Interviewer: The target is bacterial 2-amino-4-hydroxy-6-hydroxymethyldihydropteridine pyrophosphokinase.

Target sequence: MVKCYIGVGSNIGDRQKNIFSAVGLINSIDDIDIKQCSRIYETKSCGYENQRDFFNGVMEIETSLSPEKLLSELKKIEKKMGRKKCVRWGPRVIDLDILFYGMKIIGGKQDLRIPHNELQNREFVLKPLVEIAPEFKHPVLKKTIKQIYGVLK

Starting nanobody, numbered sequentially along the chain: EVQLVESGGGLVQPGGSLRLSCAASGFTFTLFSKIGWVRRAPGKGEELVARINLHGGTTYYADSVKGRFTISADISKNTAYLQMNSLRVEDTAVYYCARGPRLRSLDRPYGIWGQGTLVTVSS

Designer: All structures and binding outcomes here are computed predictions, not laboratory measurements.

Interviewer: Tell me what Y to T at position 110 of the binder does to affinity.

Designer: Lowers it, in the prediction. Y110, in CDR3, rests against target M1, and with threonine the binder has no reliable placement. A short side chain probably cannot replace the ring's packing. The starting design remains our template, the best so far.

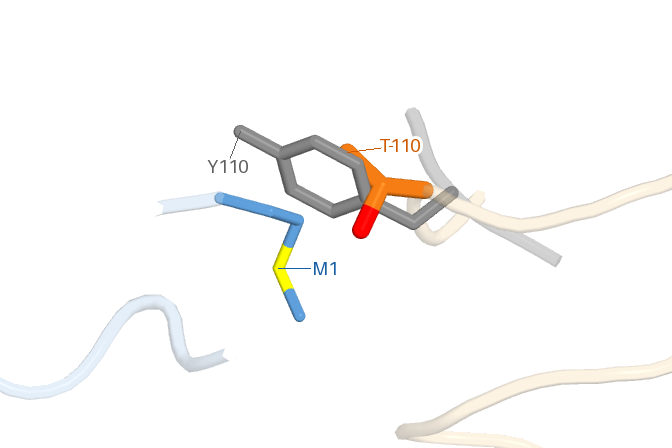
Y to T at position 110 near target M1, with the old side chain gray, the new one orange and the target blue. Dashes in these pictures mark polar contacts in a single prediction; the text follows the consensus of the predictions, so the two can differ.

Interviewer: Is N to E at position 53 harmful or helpful to the complex?

Designer: Predicted to be helpful, so it enters the template. In CDR2, N53 hydrogen-bonds to target N27 and S28. Glutamate keeps only the S28 bond but also packs against that residue, while binder R102 settles against target D31. The closer fit may outweigh the lost bond.

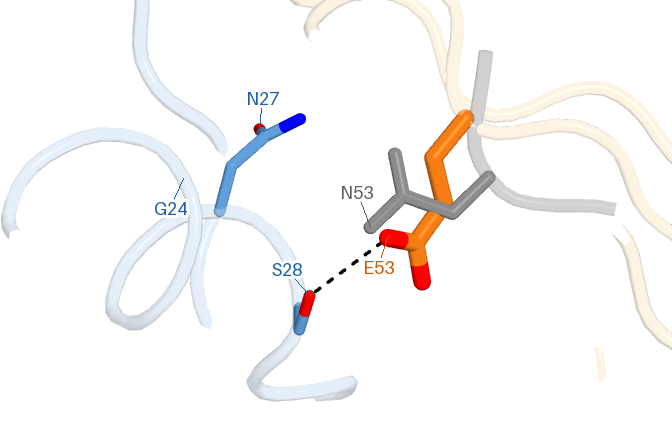
N to E at position 53, with target G24, N27 and S28.

Interviewer: Is the design with H to F at position 55 predicted to bind more strongly?

Designer: Yes, far more strongly, and it becomes the template. H55, in CDR2, lies against F20, V23 and G24 on a target helix. Phenylalanine covers V23 and G24, and binder F32 gains packing with target N27. A nonpolar ring probably suits this greasy patch better than polar histidine.

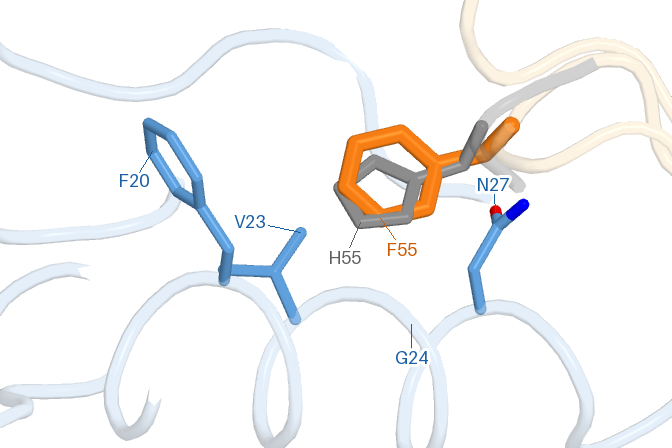
H to F at position 55, with target F20, V23, G24 and N27.

Interviewer: What does P to V at position 101 do to affinity?

Designer: Lowers predicted affinity. P101, in CDR3, sits against target M1 and D33. Valine also reaches D31 and I32, and binder R51 trades its bond to target S28 for a salt bridge with D30. However, binder L103 loses its backbone bond to D30, and binder K34 its packing on target N27. Proline may hold the loop in a useful shape.

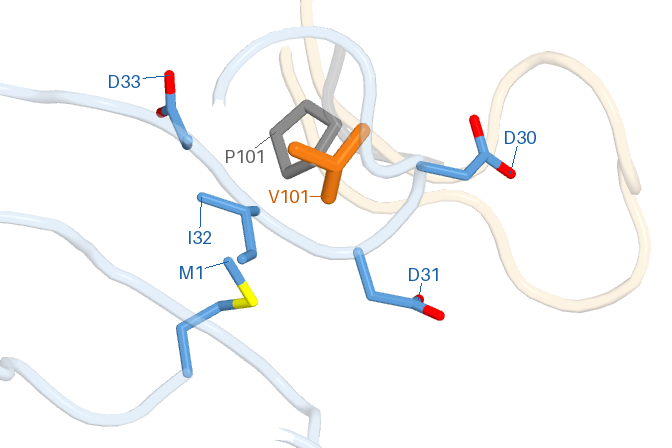
P to V at position 101, with target M1 and D30 through D33.

Interviewer: Does R to T at position 102 help or harm the complex?

Designer: It is predicted to harm it. This CDR3 arginine bonds through its backbone to target D30, forms a salt bridge with D31 and hydrogen-bonds to S64. Threonine only grazes D31, and neighboring L103 loses its bond to D30. Threonine seems to lack the reach and charge for this acidic loop.

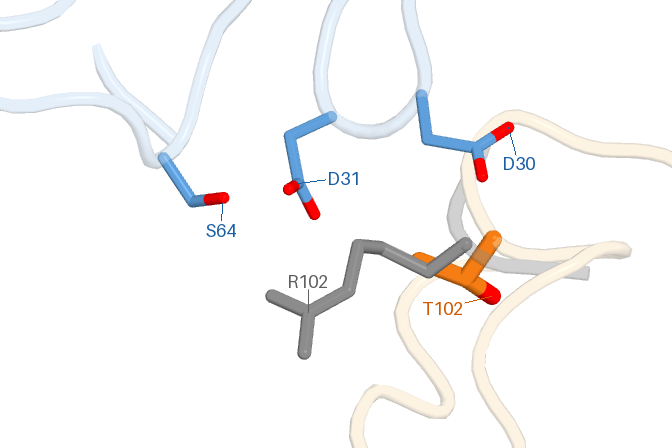
R to T at position 102, with target D30, D31 and S64.

Interviewer: Is P to R at position 101 expected to strengthen binding?

Designer: No, predicted binding is far weaker. Arginine keeps target M1 and D33 and adds I32, but binder K34, R51 and L103 lose the same contacts as with valine. It forms no salt bridge despite the nearby aspartates, so its charge apparently offers little compensation.

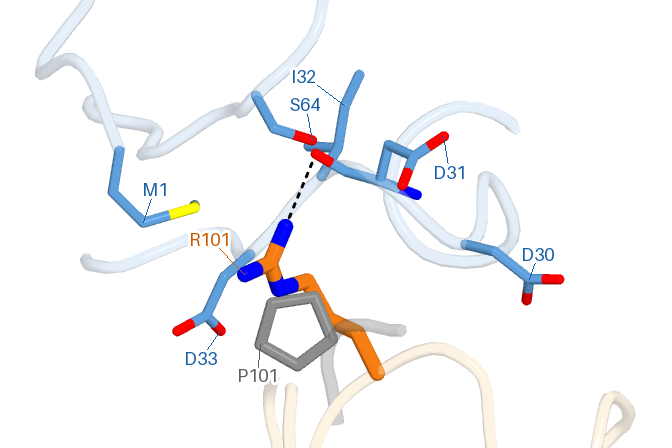
P to R at position 101, with target M1, D30 through D33 and S64.

Interviewer: Tell me how F to P at position 32 affects affinity.

Designer: Computed affinity falls sharply. F32, in CDR1, nestles against target N27, I34 and C37, and its backbone bonds to N27. With proline, no dependable arrangement of the complex emerges. The mutation removes the aromatic ring and constrains the backbone, and either could matter.

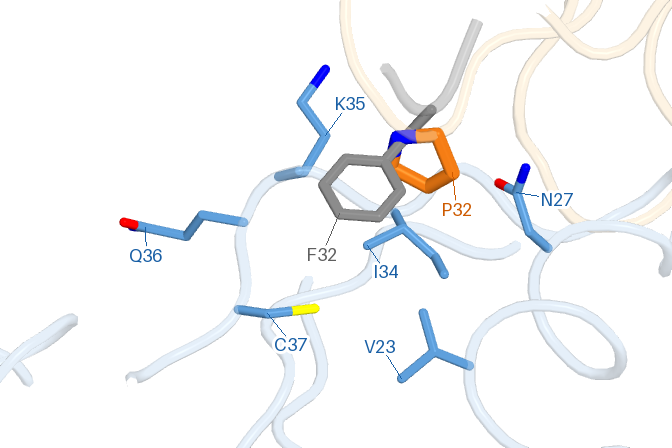
F to P at position 32, laid onto the template's pose, with target V23, N27 and I34 through C37.

Interviewer: Is P to E at position 101 harmful or helpful?

Designer: Very harmful, as modelled. Glutamate touches target M1 and D31 instead of M1 and D33, the binder shifts, and its R51 loses the bond to target S28. Repulsion from the aspartates may add to the cost of losing proline.

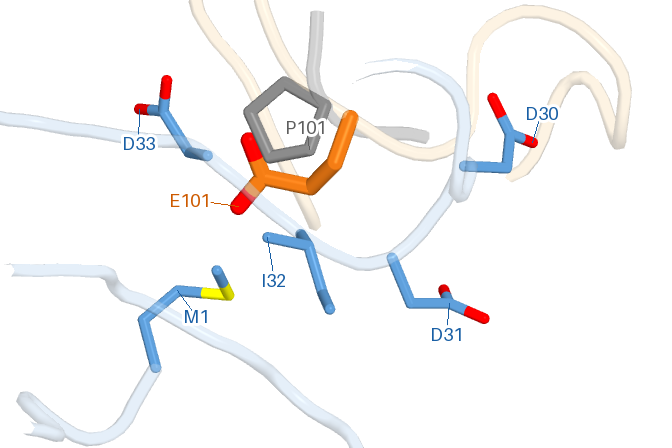
P to E at position 101, with target M1 and D30 through D33.

Interviewer: Does P to H at position 101 give stronger predicted binding?

Designer: No, it comes out much weaker. Histidine keeps target M1 but leaves D33 for D30 and D31. Binder F32 gains contact with target Q36 yet loses its backbone bond to N27, and binder K34 and R51 also lose contacts. The disturbance appears to spread beyond CDR3.

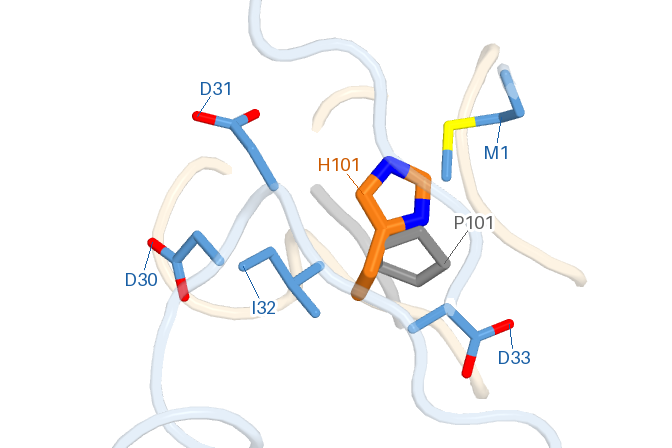
P to H at position 101, with target M1 and D30 through D33.

Interviewer: What happens to affinity with E to R at position 53?

Designer: It is predicted to drop, so E53 stays. Arginine still packs against target S28 and bonds to its backbone, while binder R51 loses its own bond there. The two arginines may crowd or repel each other.

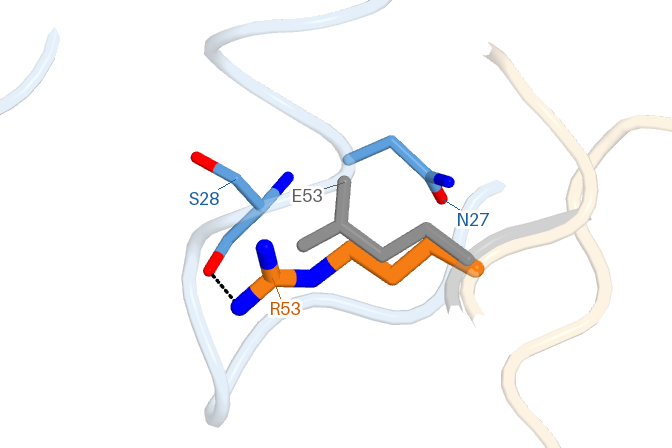
E to R at position 53, with target N27 and S28.

Interviewer: Is S to D at position 33 good or bad for the complex?

Designer: Very bad, in the prediction. Neither residue touches the target steadily, so contacts don't explain it. The position lies between F32 and K34 in CDR1, and a charge might unsettle that loop.

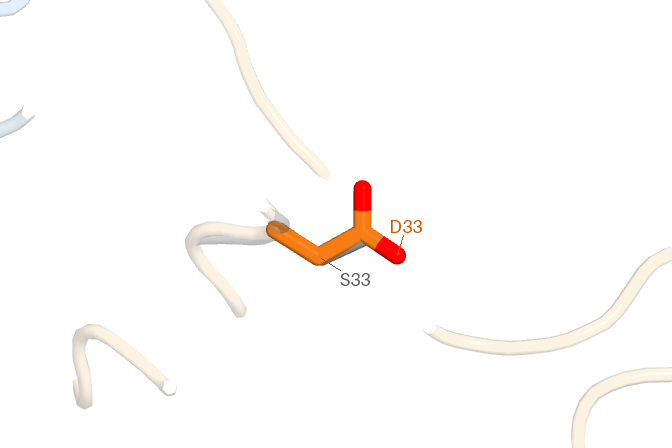
S to D at position 33, with no target residue close enough to draw.

Interviewer: Is the design with P to G at position 109 predicted to bind more strongly?

Designer: Yes, it appears to, and it is the new template. Neither residue at this CDR3 position makes steady target contact. Elsewhere, the backbones of binder R104 and S105 gain bonds to target D30, and R104 bonds to target S28 as R51 lets go. Binder F32 and R102 lose some packing. Glycine's flexibility may let the loop settle around D30.

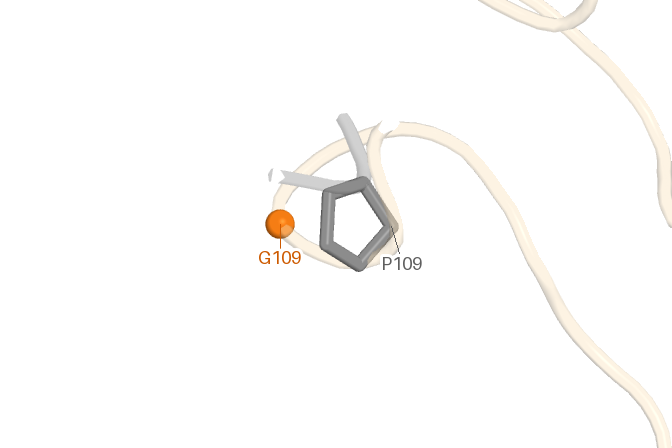
P to G at position 109, with no target residue close enough to draw.

Interviewer: Tell me what R to K at position 102 does to affinity.

Designer: Leaves predicted affinity about unchanged, so the template keeps arginine. Lysine preserves the backbone bond to target D30 and the salt bridge with D31, adding packing on D31 and a bond to S64. Taken with threonine, this suggests that a long, positive side chain is what matters.

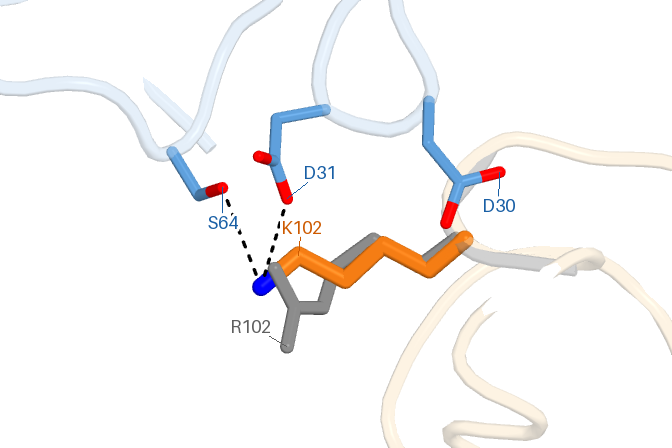
R to K at position 102, with target D30, D31 and S64.

Interviewer: Does P to N at position 101 help or harm?

Designer: The predicted harm is large. Asparagine keeps target D33 but exchanges M1 for D30. Although binder R51 gains a salt bridge with D30, the backbones of L103, R104 and S105 all lose their bonds to it. That again points to proline organizing CDR3.

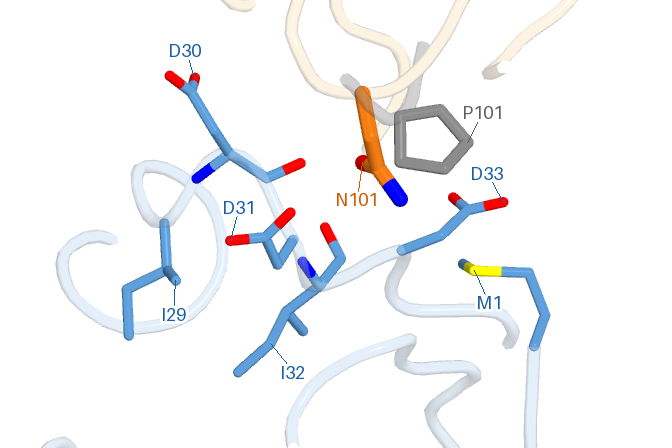
P to N at position 101, with target M1 and I29 through D33.

Interviewer: Is R to Y at position 104 expected to tighten binding?

Designer: No, modelled binding is comparable, and the template stands. Tyrosine loses arginine's bond to target S28 but retains the backbone bond and packing with D30, while binder F32 regains packing on target N27. This CDR3 position may contribute mostly through its backbone.

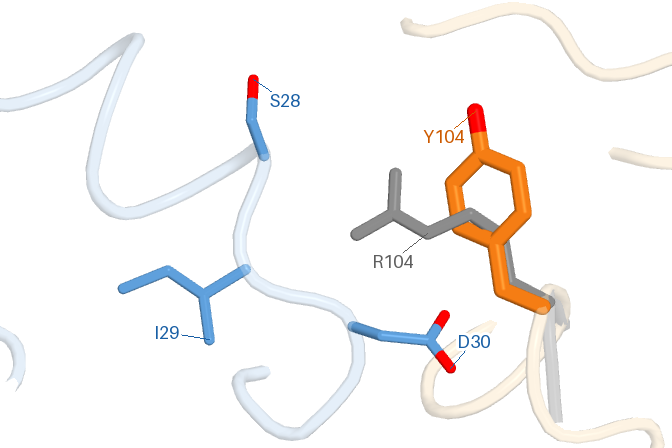
R to Y at position 104, with target S28, I29 and D30.

Interviewer: Which design is best overall?

Designer: The one carrying N to E at position 53, H to F at position 55 and P to G at position 109. It is predicted to bind far better than the start, with a confidently modelled interface.

Its sequence: EVQLVESGGGLVQPGGSLRLSCAASGFTFTLFSKIGWVRRAPGKGEELVARIELFGGTTYYADSVKGRFTISADISKNTAYLQMNSLRVEDTAVYYCARGPRLRSLDRGYGIWGQGTLVTVSS

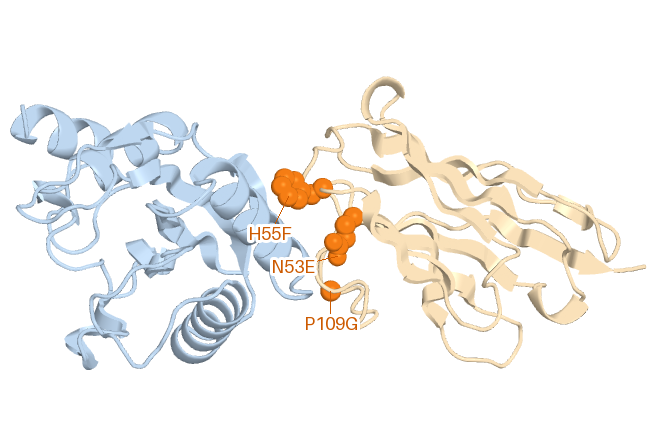
The whole final complex, with the target pale blue, the binder pale orange and side chains that differ from the start as orange spheres.

Interviewer: What does this target want from a binder?

Designer: The predictions favor aromatic rings on its nonpolar patches: binder F55 on target F20, V23 and G24, F32 on V23, I34 and C37, and Y110 on M1. Polar contacts accompany them, with binder E53 bonding to target S28, and binder K34 to the backbone of target N27, I29 and I32.

Along the target's acidic stretch, they favor arginine or lysine at binder position 102 facing D31, while binder R99 pairs with D33. Target D30 is held by the backbone of binder residues 102 to 105, an arrangement apparently best served by proline at 101 and glycine at 109. Position 104 accepts arginine or tyrosine.

They disfavor threonine at binder positions 102 or 110, proline at 32, aspartate at 33, arginine at 53, and every replacement tried for P101, even those that touch more of the target.